# Fitting a minibinder to a greasy helix on a KH domain protein

A surface rich in leucine, phenylalanine and valine offers few side chains for hydrogen bonding, so a binder has to recognize it largely by shape. That was the problem posed by this K Homology domain-containing protein from Euteleostomi, where the site comprised a very hydrophobic N-terminal helix and parts of the helices near it. The structures and binding effects described here all came from a prediction model, and none was measured in a laboratory.

Target sequence: MILTLLCFFSFVSAGLDASAQTTSHELTIPNDLIGCIIGRQGAKINEIRQMSGAQIKIANPVEGSTDRQVTITGSAASISLAQYLINVRLSSETGGMGSS

Starting minibinder, 94 residues: SNNYSEFKMINREIRRVFAGVKDELADAVERMKGASSEEALELLRGVFKKMSLKDLRKLRNLLKAMLEVSRGFGMEEALEATIEVVEDVIKEKQ

In silico complex, binder last:
Amino acid sequence: MILTLLCFFSFVSAGLDASAQTTSHELTIPNDLIGCIIGRQGAKINEIRQMSGAQIKIANPVEGSTDRQVTITGSAASISLAQYLINVRLSSETGGMGSS
Amino acid sequence: SNNYSEFKMINREIRRVFAGVKDELADAVERMKGASSEEALELLRGVFKKMSLKDLRKLRNLLKAMLEVSRGFGMEEALEATIEVVEDVIKEKQ
């Protein structure tokens, strides 16, 4: 519950900032979970892009790495919503490791 | 999907309700980073106590609408808990 409260109210609060500044946020996602973020033929990541308005880049696989780099670019509000939607997908796939 | 435009519209209206307590909300959100769920709800209660009764009633209705349009997004428990806190503050101010 704490992660959802934080993500939702961060999204609300960020939208009150009139800043139009575009920034980037980077995170890493385990290789075995990245598929649930992308979805079949990219359907899920495209949904996240559309809902958030954020640009989302998933780096190519790196040999020897267990993780994929994900870069989220946009306004603070767009980045927060994209992170929220990614976290919802990760929680659903991992059997509800709900609160942080 | 088809709920996306409703989600954005309701969020815009929720943001308008928080406009008068923008700094208080930002501070509460910062303090949530490392808080328990109960601590986060208490931080939000502090923000709601600074809002007018009119805005709190509007927020309650908007949060209920958000609960309906966001079903399946994993927000149900957090929205329900938030609505409960808003209703408590409304009762205190009536």

In the starting model, the binder's first, second, third and fifth helices gathered around the target's N-terminal helix, while binder Tyr4 and Phe73 both reached target Met51. A script chose the mutations, all of them in the binder, and applied each set to the best design so far, called the parent.

## Arg15Val, Ala40Gly and Ala78Phe

With Arg15Val, Ala40Gly and Ala78Phe in place, predicted binding was stronger than for the starting design. In the binder's first helix, Arg15 had lain against target Phe11, Val12, Gly15 and Leu16 and donated a hydrogen bond to the Phe11 backbone. Valine gave up that bond but covered the same nonpolar patch without a charge. Position 40, in the third helix, only grazed target Ile2 and Leu5 before and after.

In the fifth helix, Ala78 had touched target Met1, Thr4 and Leu5. Phenylalanine left Met1 and extended to target Phe8, Phe9 and Tyr84, an aromatic neighborhood that should suit it. Binder Met75 withdrew from target Thr4 and Phe8, binder Ile14 shifted from target Val12 to Phe8, and binder Lys8 gained a hydrogen bond to the target Gln50 backbone. No single mutation could be credited, and all three were carried forward.

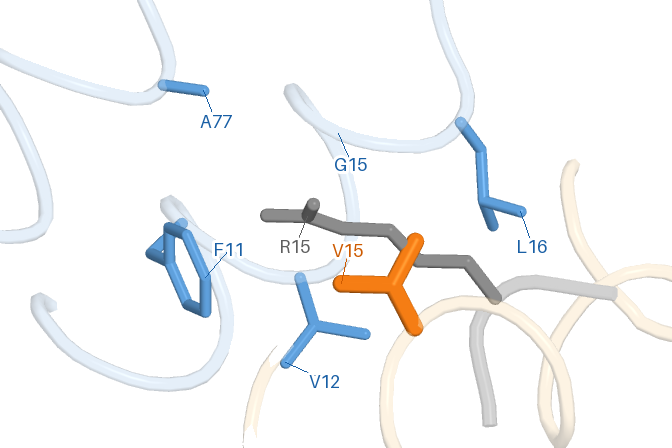
Arg15Val beside target Phe11, Val12, Gly15 and Leu16, with the old side chain in gray, the new one in orange and target residues in blue. Each close-up shows one of several predicted models, with close polar atoms joined by dashes; some don't hold up in repeat predictions, and the text doesn't count them.

## Val15Phe

Versus the parent, Val15Phe was predicted to bind worse. The ring kept valine's contacts with target Phe11, Val12 and Gly15 but lost Leu16, and farther away binder Phe78 slipped off target Phe9. A rigid ring probably fitted this patch less well than compact valine and nudged the binder out of position. Valine stayed.

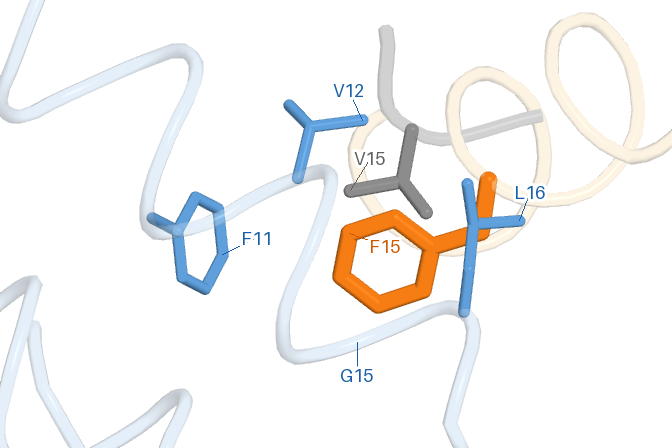
Val15Phe with target Phe11, Val12, Gly15 and Leu16.

## Phe18Tyr

With Phe18Tyr, the modelled binder gripped the target less well, so the mutation was dropped. Either ring, projecting from the first helix, rested against target Phe9 and Val12, and the only contact lost was between binder Phe73 and target Arg89. The contacts explained little, although a hydroxyl may have been costly to bury in such oily surroundings.

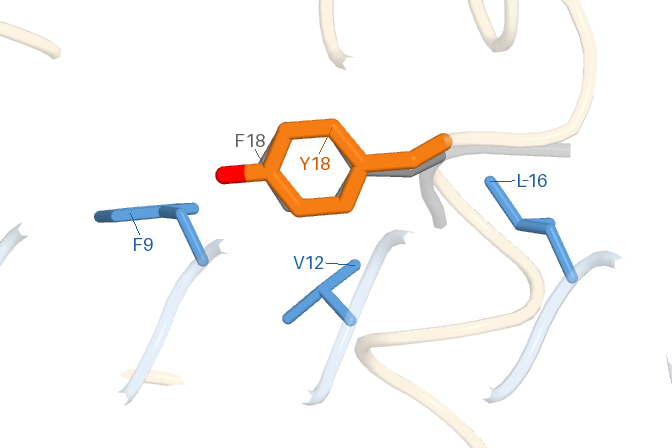
Phe18Tyr with target Phe9, Val12 and Leu16.

## Ile14Arg

With Ile14Arg in place, computed binding was far weaker than for the parent. Ile14, also in the first helix, had leaned on target Phe8, whereas the arginine design could not be placed reliably on the target. The likely difficulty was a long, charged side chain in a space that had held hydrocarbon. Isoleucine was retained.

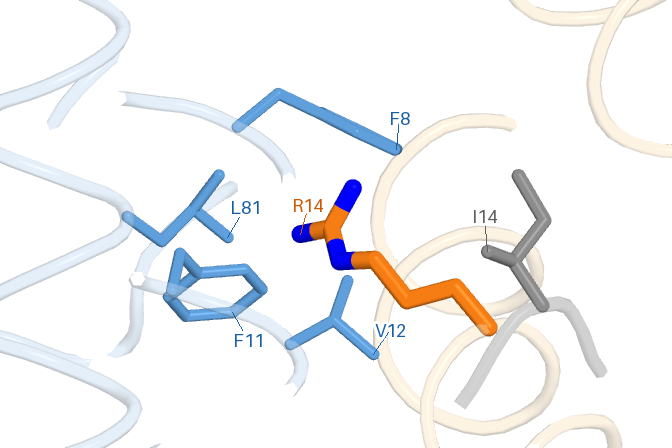
Ile14Arg with target Phe8, Phe11, Val12 and Leu81.

## Leu25Gln, Val29Leu and Ala35Gly

Compared with the parent, the design carrying Leu25Gln, Val29Leu and Ala35Gly was expected to bind far worse. In the binder's second helix, Leu25 had covered target Phe9, Val12 and Ser13, and Val29 had met target Phe9 and Ser10. Ala35, in the following loop, had just brushed target Ile2.

The model found no dependable arrangement for this complex. A polar amide at 25, extra bulk at 29 or a looser loop could each have contributed, and their effects could not be separated. None was kept.

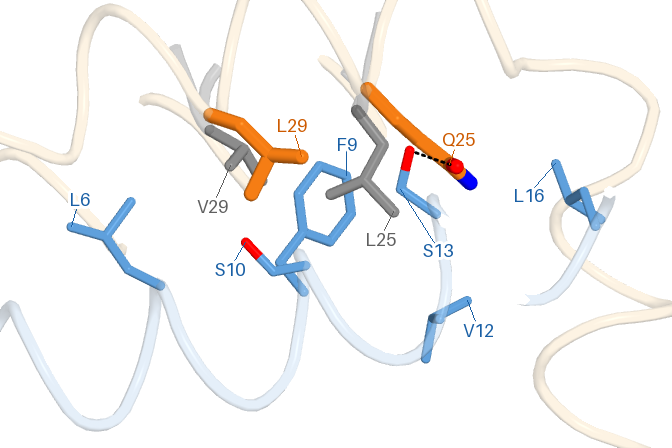
Leu25Gln and Val29Leu with target Leu6, Phe9, Ser10, Val12, Ser13 and Leu16.

## Glu6Met

With Glu6Met, the binder had a far better predicted grip on the target, and this design became the parent. Neither glutamate nor methionine at this first-helix position touched the target consistently, so the contacts did not account for the gain. Removing the charge may have steadied the binder's own fold near Tyr4, Phe7 and Lys8, but that was conjecture.

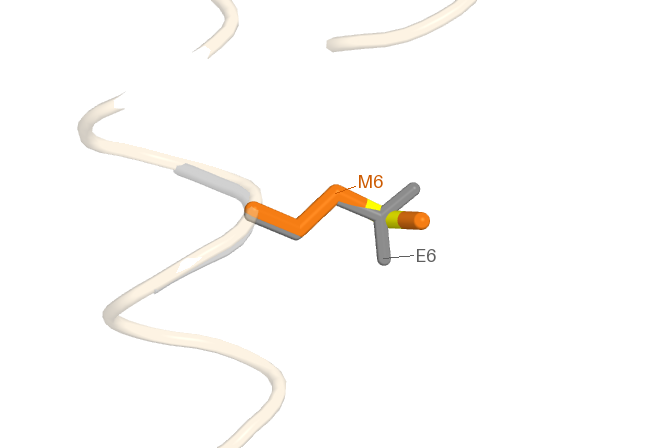
Glu6Met, with no target residue close enough to be drawn.

## Phe78Tyr

Once Phe78Tyr was in place, predicted binding was weaker than for the parent. Tyrosine still met target Thr4, Leu5, Phe8 and Tyr84 but no longer reached Phe9, which binder Thr82 picked up. Contacts from binder Met32 to target Leu5 and binder Phe73 to target Val88 also disappeared. The hydroxyl presumably made the ring sit differently, and phenylalanine was kept.

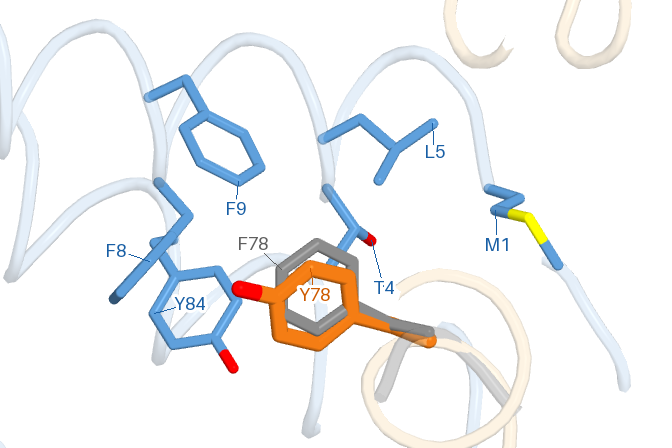
Phe78Tyr with target Met1, Thr4, Leu5, Phe8, Phe9 and Tyr84.

## Leu44Phe

Against the parent, Leu44Phe was computed to bind far worse and was discarded. Leu44, in the third helix, had touched target Phe9. The ring added target Leu5 and Phe8, and binder Val47 and Phe48 also came against Phe9. Meanwhile, binder Val15 lost target Val12, binder Leu41 lost target Leu5, and the hydrogen bond from binder Ser37 to the target Ile2 backbone broke. In this parent, the added bulk seemed to win local contacts at the expense of the wider fit.

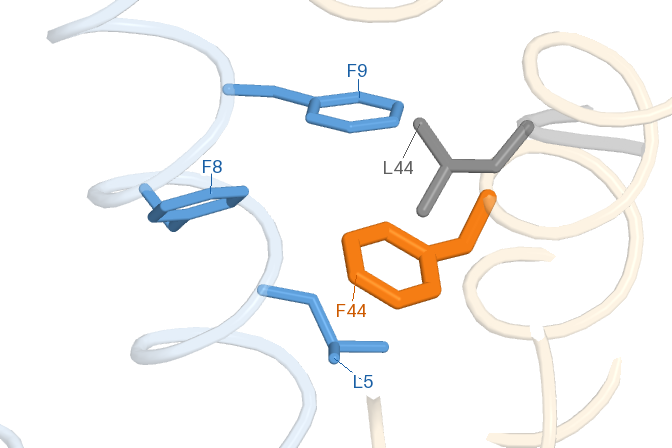
Leu44Phe with target Leu5, Phe8 and Phe9.

## Phe78Leu

With Phe78Leu, the expected grip on the target was poorer, and the parent stood. Like tyrosine, leucine held target Thr4, Leu5, Phe8 and Tyr84 while ceding Phe9 to binder Thr82. Binder Met66 also lost target Phe8. Since a more polar ring and a shorter aliphatic chain both fell short, the position appeared to favor phenylalanine's combination of reach and nonpolar character.

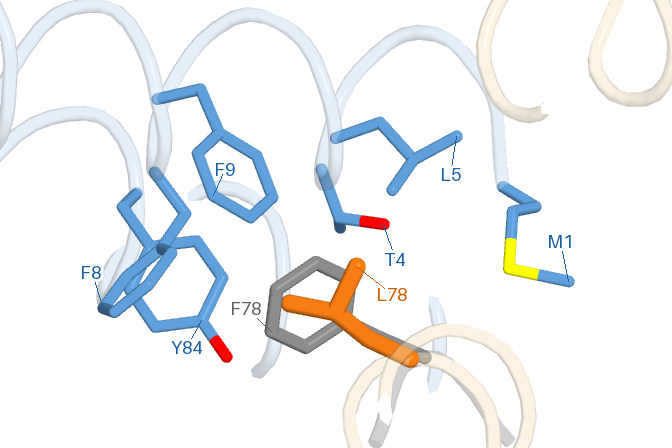
Phe78Leu with target Met1, Thr4, Leu5, Phe8, Phe9 and Tyr84.

## Phe18Thr

With Phe18Thr in place, modelled binding was far weaker than for the parent. The ring that had spanned target Phe9 and Val12 was gone, and no trustworthy complex emerged. Threonine is small, polar and a poor helix former. Taken with the milder loss from tyrosine, this suggested a need for both bulk and hydrophobicity, and Phe18 remained.

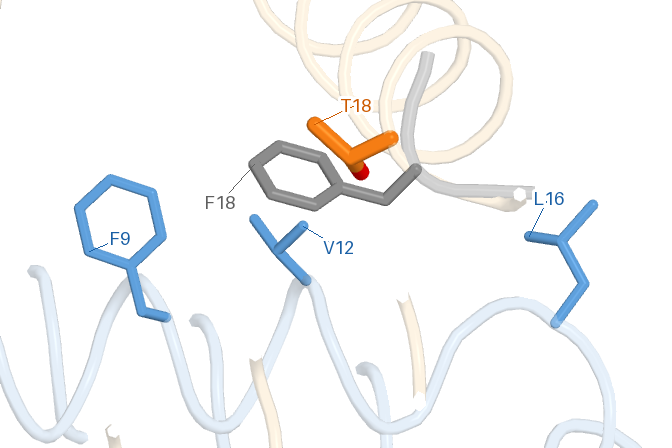
Phe18Thr with target Phe9, Val12 and Leu16.

## Ala26Leu

Relative to the parent, Ala26Leu was predicted to bind about equally well. Both side chains, on the second helix, merely skimmed target Ser13. The extra hydrocarbon apparently found nothing to bury itself against, and the mutation was not adopted.

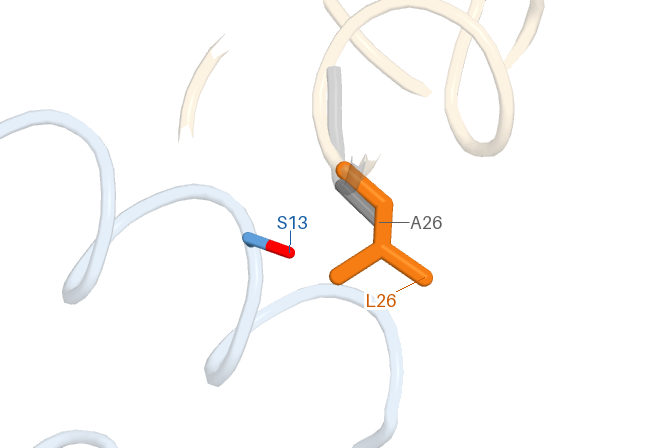
Ala26Leu with target Ser13.

## Met75Ala

With Met75Ala, the modelled binder gripped the target better and became the new parent. Met75, in the fifth helix, had touched target Tyr84 and Val88. Alanine kept only Val88, and binder Met66 lost target Phe8, so added contact was not the explanation. Alanine favors helices and has no flexible side chain to immobilize, and it may also have eased crowding near binder Phe73 and Phe78.

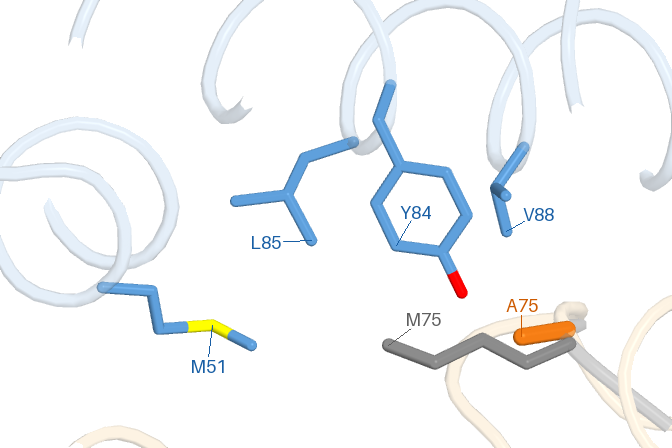
Met75Ala with target Met51, Tyr84, Leu85 and Val88.

## Ser36Arg

With Ser36Arg in place, computed binding was about the same as for the parent. This loop position had only a glancing contact with target Ile2 either way, although binder Ala81 lost target Met1. The arginine probably stayed in solvent, where its charge mattered little. Serine was kept.

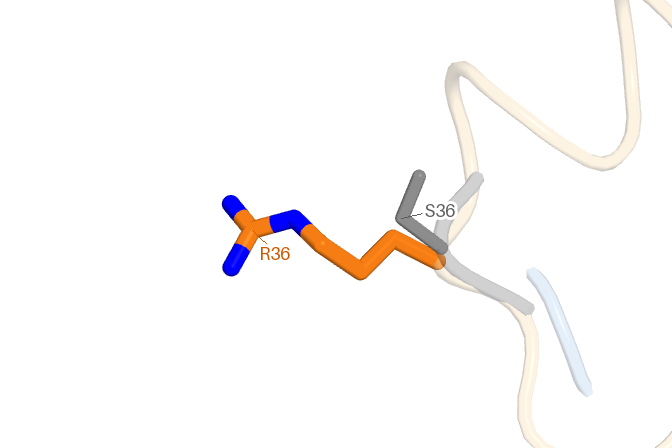
Ser36Arg, with no target residue near enough to be shown.

## Leu44Phe in the Ala75 background

Versus the parent that now carried Ala75, Leu44Phe was expected to bind about equally well. The ring added target Leu5 to leucine's contact with Phe9, this time without reaching Phe8, and binder Phe48 joined it at Phe9. Binder Ser37 again lost its hydrogen bond, binder Phe78 left target Phe9, and binder Lys8 left target Met51.

The two parents differed only at position 75, so the smaller residue there may have given the interface room to absorb the ring. With no gain, Leu44 stayed.

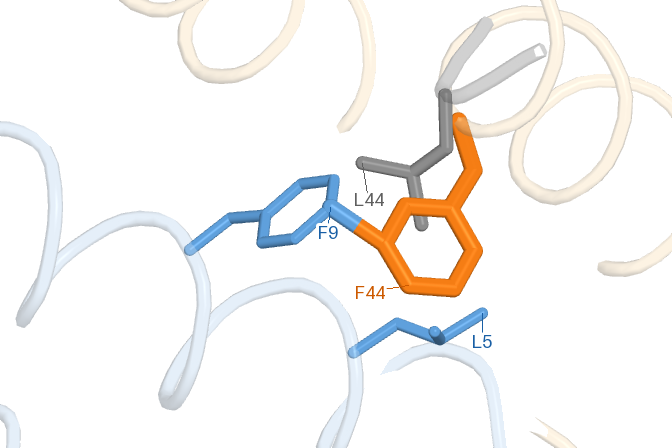
Leu44Phe with target Leu5 and Phe9.

## Lys8Phe, Asn11Phe and Ser36Ile

With Lys8Phe, Asn11Phe and Ser36Ile, the predicted grip was far worse, and all three were dropped. In the first helix, binder Lys8 had hydrogen-bonded to the target Gln50 backbone and lain against Met51, while binder Asn11 had touched target Phe11. The new design had no convincing bound position. Losing the hydrogen bond or crowding in two rings seemed likelier causes than the change at peripheral position 36, but this design could not distinguish them.

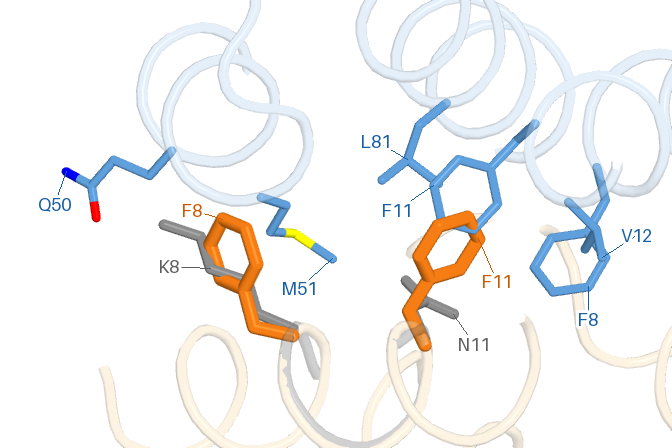
Asn11Phe and Lys8Phe laid onto the parent's pose, with target Phe8, Phe11, Val12, Gln50, Met51 and Leu81.

## Lys22Arg

With Lys22Arg in place, predicted binding roughly matched the parent's. Lys22, in the second helix, had rested on target Leu16 and formed a salt bridge with Asp17. Arginine still rested on Leu16 but exchanged the salt bridge for a hydrogen bond to the Leu16 backbone. The trade appeared even, and lysine was retained.

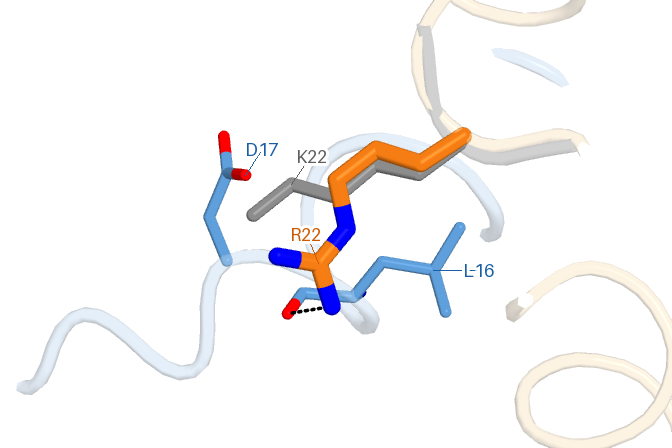
Lys22Arg with target Leu16 and Asp17.

## The final design

The best design overall carried Glu6Met, Arg15Val, Ala40Gly, Met75Ala and Ala78Phe. It was predicted to bind far better than the starting design, and its interface was modelled with confidence.

Final sequence: SNNYSMFKMINREIVRVFAGVKDELADAVERMKGASSEEGLELLRGVFKKMSLKDLRKLRNLLKAMLEVSRGFGAEEFLEATIEVVEDVIKEKQ

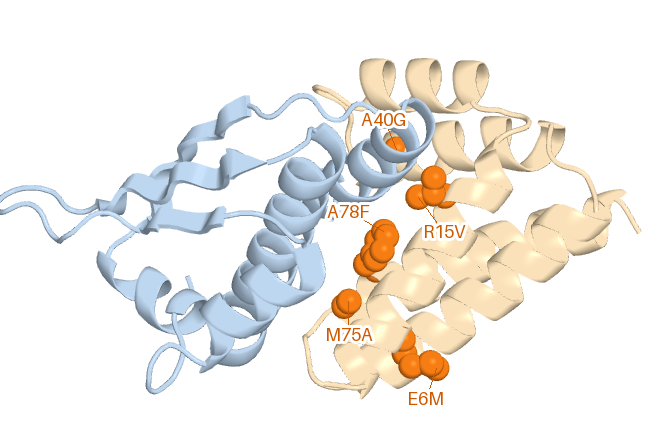
The whole final complex, with the target in pale blue, the binder in pale orange and the side chains that differ from the start as orange spheres.

## What this target wants from a binder

The predictions favored a closely fitted nonpolar lining around target Leu5, Phe8, Phe9 and Val12. On the binder, that meant phenylalanine at 18 and 78, isoleucine at 14 and compact valine at 15, supported by Leu25, Val29 and Leu44. Binder Phe73, never varied, lay across a second patch that included target Met51, Leu85 and Val88. Nearby, alanine was preferred to methionine at binder position 75, and away from the interface methionine was strongly preferred to glutamate at 6.

Polar contacts sat at the rim, from binder Lys8 to the target Gln50 backbone, binder Ser37 to the target Ile2 backbone, and binder Lys22 to target Asp17, with arginine an equal alternative at 22. The models disfavored a charge at binder position 14, a hydroxyl on the ring at 18 or 78, and the smaller side chains tried at those two positions. Bulk alone brought no predicted benefit: a ring was worse at 15 and at best neutral at 44, and larger residues at 26 and 36 added nothing.